Q: The target is a serine protease from a Gammaproteobacteria bacterium.

Target sequence: MQLTGSGTGFVVSAEGHILTNHHVIDSCARQTFQIRGNAAVDATVLSSNAATDLALLSADISTTPATFSGTQSVRLGDEVIVFGFPLAGDLSSQGNLTNGIVSALSGLDDDLSRLQMTAQIQPGNSGGPVMNRSGEIMGVVVETANDEFFREQRGTDVQNLNFAIRDYIATSFLETNNINYETSAGESADQSIADIAEAAQQFTGIIMCYR

Starting minibinder: QKLSESEKQFIKFLKYLLKLLKKYGFPKKAQKELEKLLKKFEKKGLSLKEALKIIEKFLKKIEKIDKNNPKVQNLVEMMRGFLKYIEFQIPANQ

Modelled complex:
């Protein structure tokens, strides 16, 4: 089998369930998940939803899972922190962290399953966590599909329109699949961005797709 | 009477659901049923809790139209997630 692509995923349960995008795994004959400093493990696709672009994997992995925001309330201008592995196949990378704000509460054509943010996203970030200032999950990264739109309209390579799947879409997907995910008790105190990044490294890994 | 934030969000949800039913070619009867609910809710003929129960039953009907179609199943699951989100936004004493 040959490596044909990569993305980001994150652990959402103590049982080793992993959330990522549907498009990261939909063409794979085999997929692996690897947190930096650990061996890569085979992952099994339990469920996926092409409409939302979410996929649920299971792997033999033990780590502290991500915690979802208990408020699930998102407003324009809320801070976002994004972590993932933008370079395919380069596990030696410590990951990439970017930040920004929520710039729209829907995707293109008023897609209510998504929000727009100013945080810079690379293709390998797809499926990774979008976190608030408390380090809680508020969304799931979707690789921008709109570089063509900006090139056609403006002829530039710079892109500031990036999207995430809304947290309530992700938690609904997990609940439909009977996943015991963790949610904060309510509003939580802000953490430093460095502490959020350190925590994210414990539950975020590279998904490698083999065909 | 001014609409609460949760009521505004629910109206956006109903409009989005109607858009998707049209996009995926669901029966005109189903589309008109949803339009009637939207109009009645906008005129304050239903409370938000009453409207949520009606839309939950409506989604069960939609699922049964083509219960074996993965796109229908995925759409219904996505919409139920959004309904739960709206319900979460309602203060406990309403």
């Amino acid at each position: 089998m040959q490596l044909t692509g990569s993305g980001t995923g994150f652990v959402v349960s103590a049982e080793g369930h992993i959330l990522t995008n549907h498009h990261v795994i939909d063409s794979c004959a085999r997929q692996t998940f690897q947190i930096r400093g650990n061996a890569a493990v085979d992952a099994t696709v339990l469920s996926s939803n092409a409409a939302t672009d979410l996929a649920l994997l299971s792997a033999d992995i033990s780590t502290t899972p991500a915690t979802f925001s208990g408020t699930q309330s998102v407003r324009l201008g809320d801070e976002v922190i994004v972590f993932g592995f933008p370079l395919a196949g380069d596990l030696s990378s410590q990951g990439n962290l970017t930040n920004g704000i929520v710039s729209a509460l829907s995707g293109l054509d008023d897609d209510l399953s998504r929000l727009q943010m100013t945080a810079q996203i690379q293709p390998g970030n797809s499926g990774g966590p979008v976190m608030n200032r408390s380090g809680e999950i508020m969304g799931v990264v979707v690789e921008t599909a709109n570089d063509e739109f900006f090139r056609e309209q403006r002829g530039t390579d710079v892109q500031n329109l990036n999207f995430a799947i809304r947290d309530y879409i992700a938690t609904s997907f997990l609940e439909t699949n009977n996943i015991n995910y963790e949610t904060s008790a309510g509003e939580s105190a802000d953490q430093s961005i460095a502490d959020i990044a350190e925590a994210a490294q414990q539950f975020t890994g590279i998904i490698m797709c083999y065909r | 009477q001014k609409l609460s934030e949760s009521e505004k969000q629910f109206i956006k949800f109903l409009k989005y659901l109607l858009k998707l039913l049209k996009k995926y070619g669901f029966p005109k009867k189903a589309q008109k049923e949803l339009e009637k609910l939207l109009k009645k809710f906008e005129k304050k003929g239903l409370s938000l809790k009453e409207a949520l129960k009606i839309i939950e039953k409506f989604l069960k009907k939609i699922e049964k139209i083509d219960k074996n179609n993965p796109k229908v199943q995925n759409l219904v699951e996505m919409m139920r997630g959004f309904l739960k989100y709206i319900e979460f936004q309602i203060p406990a004493n309403q």

A: All structures and outcomes here are computed rather than measured, with changes in binding reflecting how a model judges each variant's predicted interface.

Q: What happens with F82Y/Y85R? Both original rings, on the binder's fourth helix, rest against target Y168, and F82 also meets target L112.

A: The variant is less likely to bind, by the model, and has no reliable placement on the target. A hydroxyl may suit the hydrophobic patch at binder 82 poorly, or arginine may be repelled by target R166. The starting design remains the current lead.

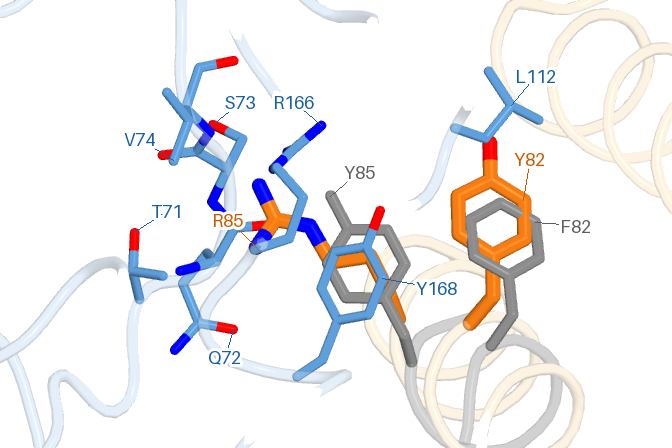
F82Y/Y85R near target L112, R166 and Y168, with old side chains gray, new ones orange and target residues blue. These views use one predicted model apiece and draw its polar contacts as dashes; the description keeps to bonds found in a majority of the models.

Q: And F82K/Y85L, replacing those same rings beside target Y168?

A: Predicted binding is again less likely, with the binder's position uncertain. Burying lysine's charge against target L112 and Y168 would plausibly be costly, though the leucine may contribute too.

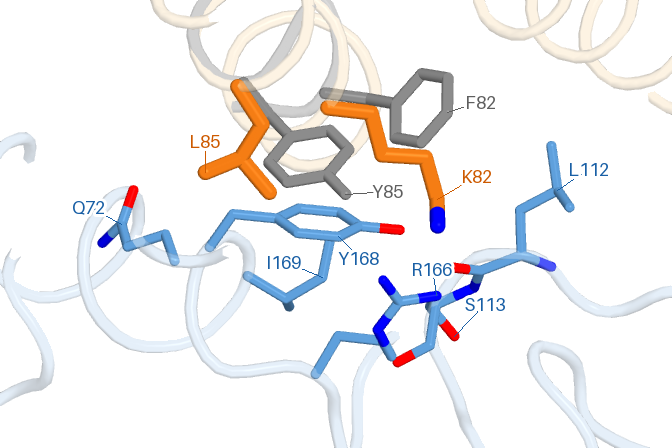
F82K/Y85L laid onto the earlier pose, near target L112, Y168 and I169.

Q: What about K19R/F88R? K19, on the binder's first helix, hydrogen-bonds to the backbone of target D109, while F88, on the fourth, lies against target T71.

A: By the model, this variant is more likely to bind, and it becomes the current lead. R19 keeps the backbone bond, R88 only grazes target T71 and Y168, and binder Q89 gains contact with target Q72, including a backbone hydrogen bond. Arginines may suit these polar loops, but neither edit can be credited alone.

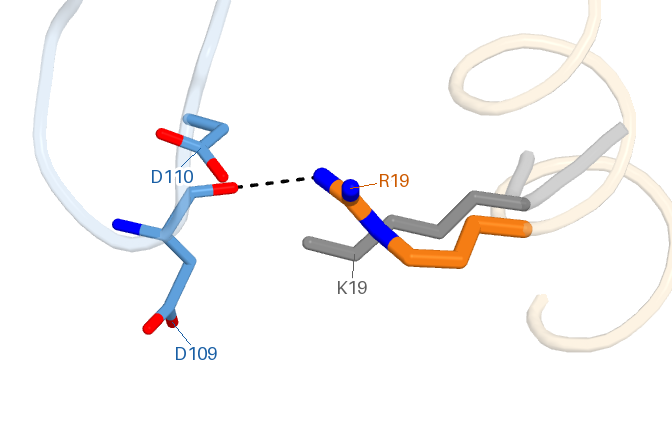
K19R beside target D109 and D110.

Q: How does N74Y/F82D fare? Binder N74 touches target N49, and F82 sits against target L112, S113 and Y168.

A: It is far less likely to bind, and the model finds no dependable arrangement. Aspartate probably loses the ring's hydrophobic contact while bringing a charge that is hard to bury. The bulkier tyrosine could also be at fault.

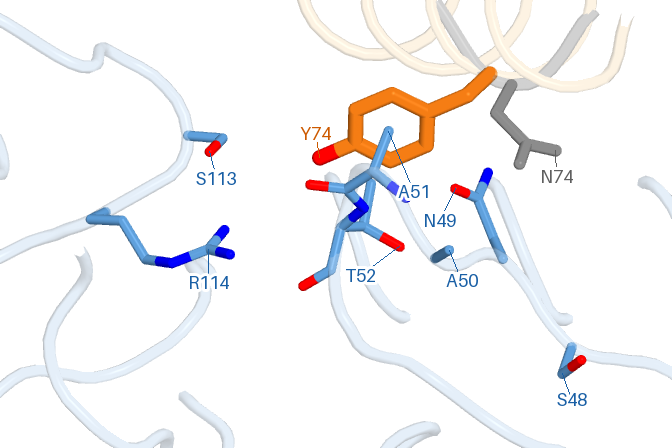
N74Y laid onto the earlier pose, near target N49, A51 and T52.

Q: What of N74S/E77I? Both old residues contact target N49, with E77 hydrogen-bonding to it and to target T176.

A: The predicted chance of binding rises sharply, making this the current lead. S74 hydrogen-bonds to target N49. I77 nestles against target S172 and F173, and its backbone bonds to S172. Although binder Q89 loses its contacts with target Q72, a small polar group and a hydrophobic branch together seem to fit here much better.

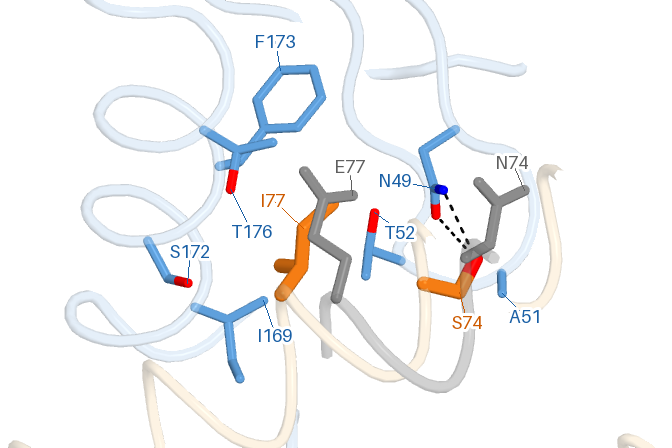
N74S/E77I among target N49, S172, F173 and T176.

Q: And F13L/G81A? Binder F13 brushes target L112, and G81 lightly meets target Y168 and S172.

A: The model finds this much less likely to bind. L13 still only brushes target L112, while A81 presses against target Y168 and I169. Added contact need not help: the methyl may crowd a spot where glycine lets the helices approach closely, though losing the F13 ring could also matter.

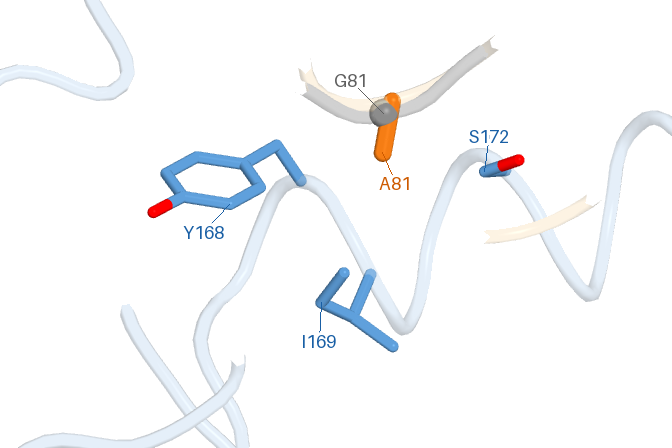
G81A facing target Y168, I169 and S172.

Q: What comes of K12V/R88Y? Binder K12 skims target L112, and R88 has no consistent partner in the current lead.

A: Binding becomes less likely, by the model. V12 settles against target L112 and Y88 against target T71, so the contacts do not explain the decline.

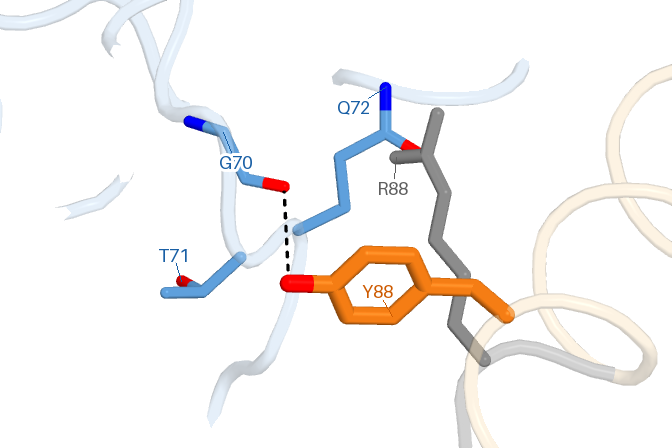
R88Y beside target G70, T71 and Q72.

Q: How about K60R/Y85E? K60, on the binder's third helix, has no regular target contact. Y85 lies against target S73 and Y168 and hydrogen-bonds to target R166.

A: This variant is far more likely to bind in the prediction and takes over as the current lead. E85 hydrogen-bonds to target S73 and still touches Y168, while binder K84 gains a hydrogen bond to target Y181. R60 stays off the interface, so E85 is the likelier cause, though it is not isolated. Its new bond, and perhaps attraction to target R166, may outweigh the like charge of nearby target D167.

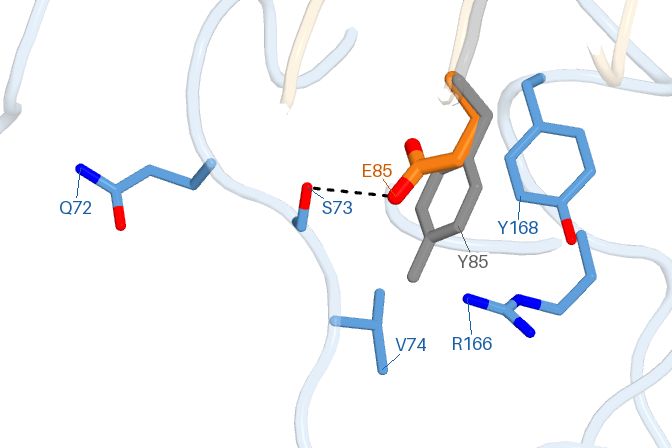
Y85E near target S73, R166 and Y168.

Q: What does Q73N/I77T do? Binder Q73 grazes target N49, while I77 rests against target N49 and F173 and bonds through its backbone to S172.

A: It lowers the modelled likelihood of binding. N73 makes the same faint contact, and T77 keeps the backbone bond and touches target S172 and F173. The smaller, more polar threonine probably covers this patch less well than isoleucine.

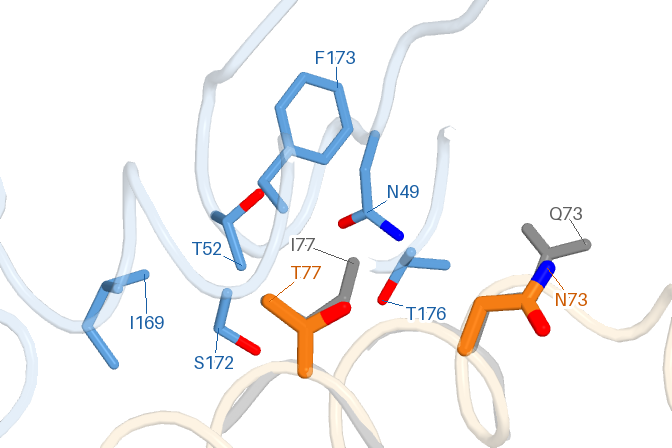
Q73N/I77T near target N49, S172 and F173.

Q: And K12R/R80N, where binder K12 skims target L112 and R80 leans on target S172?

A: The variant is about as likely to bind, by the model, so the current lead stands. R12 remains marginal, and N80 hydrogen-bonds to target S172. That bond may simply compensate for the arginine's lost contact.

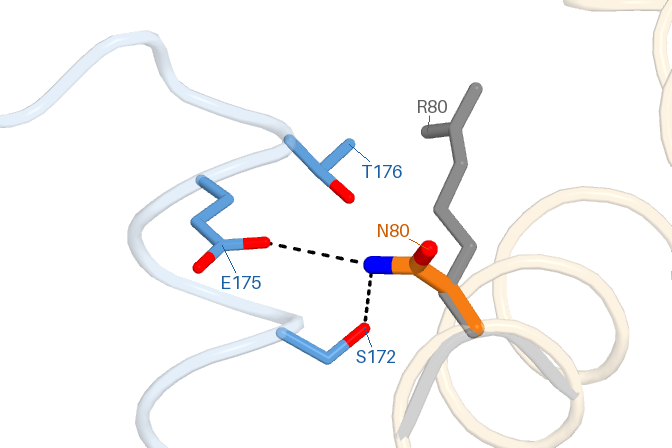
R80N near target S172, E175 and T176.

Q: What about Y16R/F82Y? Binder Y16 hydrogen-bonds to target D111 and lies across D111 and L112. F82 meets target L112, Y168 and I169.

A: The predicted likelihood of binding falls steeply. Y82 keeps the same neighbours, but R16 retains only target L112. Binder I77 gains target T176, yet F13 loses target L112, and R19 and K84 lose their hydrogen bonds to target D109 and Y181. This suggests that Y16 helps seat the first helix, though the added hydroxyl at binder 82 may share the blame.

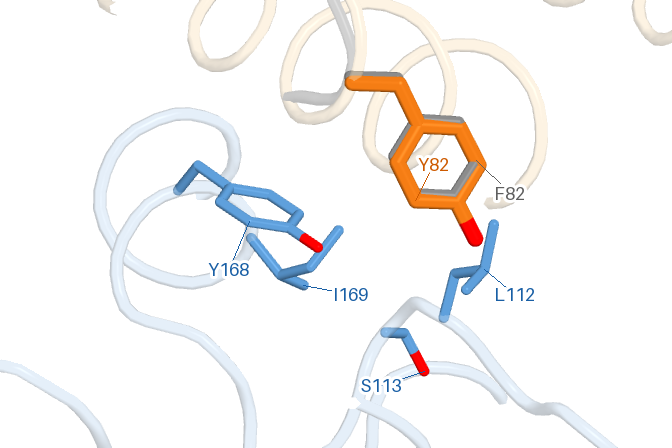
F82Y among target L112, S113, Y168 and I169.

Q: How does K12R/K84I compare? Binder K12 has only its light touch on target L112, whereas K84 forms a salt bridge with target E175 and a hydrogen bond to Y181.

A: The model sees essentially no change in the chance of binding, and neither edit is kept. R12 stays peripheral, and I84 lies against target Y168 and S172. Binder R88 gains target G70 as F82 loses target I169. Hydrophobic contact seems able to replace the lysine's polar bonds.

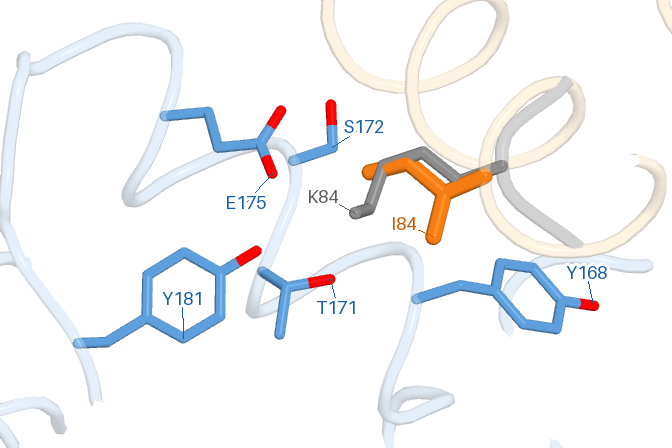
K84I near target Y168, S172, E175 and Y181.

Q: What follows from R19K/E85F? Binder R19 hydrogen-bonds to the backbone of target D109, and E85 bonds to target S73 while touching Y168.

A: This one is far less likely to bind, by the model. K19 preserves the backbone bond, but F85 rests against target Q72 and Y168 with no bond to S73. Binder F13, M78 and F82 each lose a neighbour, although M78 picks up target I169. Losing the carboxylate is the more plausible cause, in keeping with the earlier gain when it arrived.

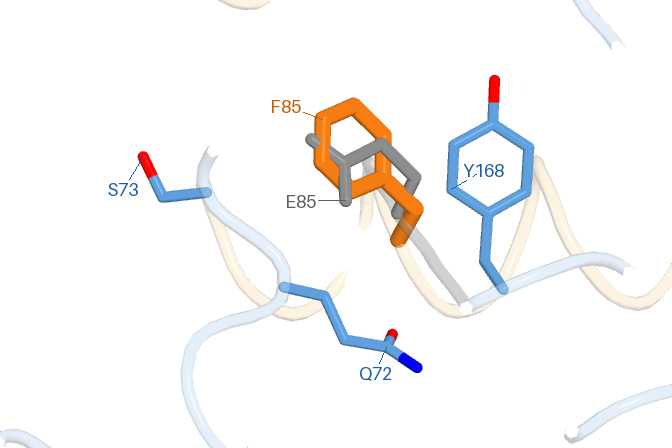
E85F beside target Q72, S73 and Y168.

Q: And K32D/R80N? K32, on the binder's second helix, makes no lasting target contact, while R80 touches target S172.

A: Predicted binding is about as likely as before, leaving the current lead in place. D32 stays clear of the target, N80 only brushes target S172 this time, and binder M78 gains target I169. Neither edited position appears to bear much load.

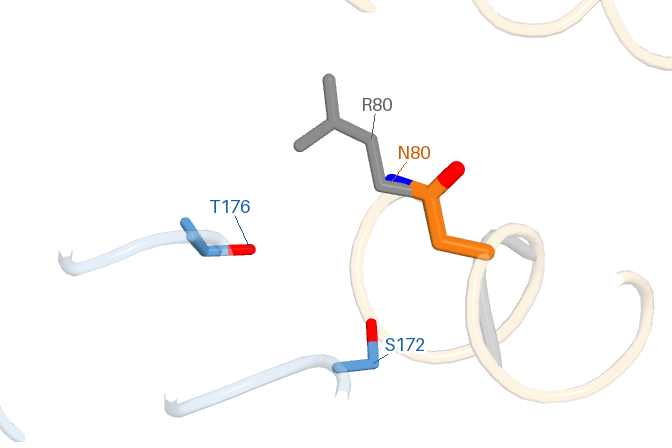
R80N beside target S172 and T176.

Q: What happens with F82N/R88E? Binder F82 sits against target L112, Y168 and I169. In the current lead, R88 touches target T71 and Q72, hydrogen-bonds to the backbone of S69 and forms a salt bridge with D167.

A: Binding is much less likely, by the model, which cannot place the binder with confidence. Either edit could account for it: asparagine offers the hydrophobic patch little, and glutamate would turn attraction to target D167 into repulsion.

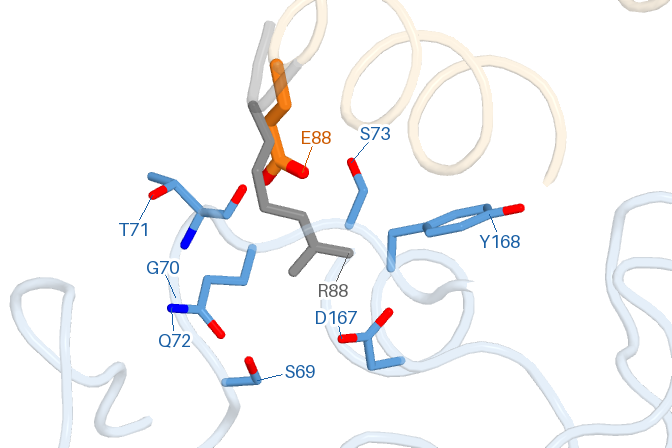
R88E near target S69, T71, Q72 and D167.

Q: How about E85R/Q89S? Binder E85 has its bond to target S73 and its contact with Y168, and Q89 just reaches target S73.

A: The variant is far less likely to bind, according to the model. R85 still touches target Y168 but loses the S73 bond and puts positive charge near target R166, while S89 has no regular partner. Binder R19 gains a backbone bond to target D110, but F13 loses target L112 and R88 loses target S69 and T71. Charge repulsion plausibly unsettles this end of the helix.

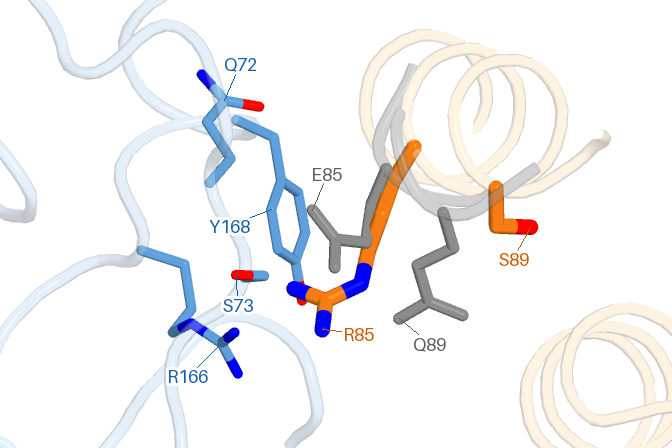
E85R/Q89S near target S73, R166 and Y168.

Q: What of Q73V/R80M, with binder Q73 grazing target N49 and R80 resting on target S172?

A: The modelled chance of binding is about the same, and the current lead stays. V73 still grazes target N49, and M80 lies against target T176. Binder I77 gains target T52 while F82 loses target I169. Both edited positions look tolerant.

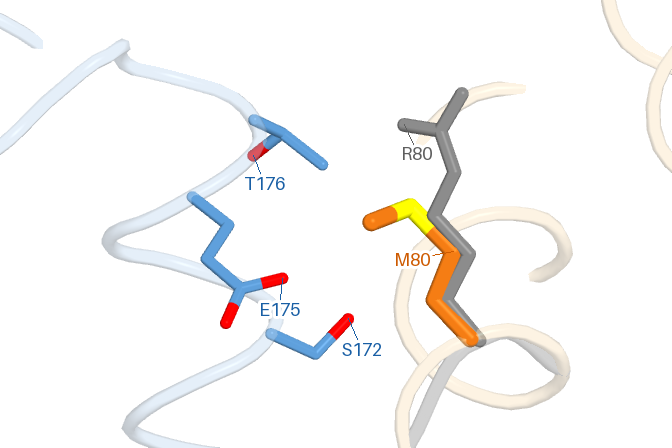
R80M near target S172, E175 and T176.

Q: Which design is best overall?

A: The one carrying K19R/K60R/N74S/E77I/Y85E/F88R. By the model, it is far more likely to bind than the start, and its interface is confidently predicted.

Final sequence: QKLSESEKQFIKFLKYLLRLLKKYGFPKKAQKELEKLLKKFEKKGLSLKEALKIIEKFLRKIEKIDKNNPKVQSLVIMMRGFLKEIERQIPANQ

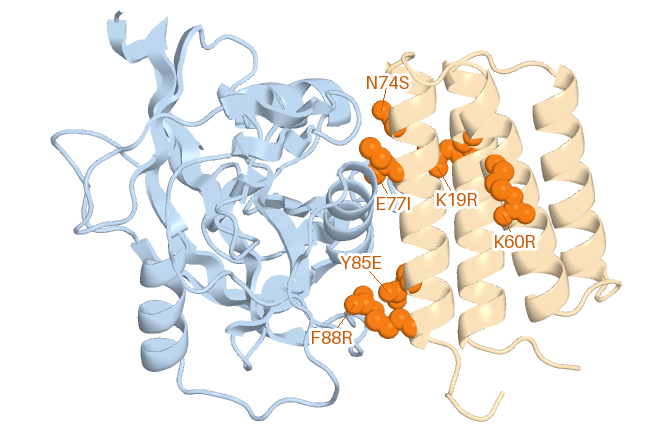
The whole final complex, with the target pale blue, the binder pale orange and side chains that differ from the start as orange spheres.

Q: What does this target want from a binder?

A: The predictions favor a hydrophobic centre with well-matched polar edges, though paired edits leave individual contributions uncertain. On the binder's fourth helix, that means F82 against target L112, Y168 and I169, I77 against target F173, M78 beside target T52, and probably glycine at 81. Around them, small polar S74 bonds to target N49, acidic E85 to target S73, and basic R88 to target D167 and the backbone of S69. On the first helix, F13 and Y16 cover target L112, with Y16 bonding to target D111 and R19 to the backbone of target D109.

Binder positions 32, 73, 80 and 84 appear to accept some variety, and 12 takes either lysine or arginine. The predictions disfavor polar or charged replacements at binder 82, polar side chains at 77, hydrophobic or positive ones at 85, aromatic or negative ones at 88, and the loss of Y16.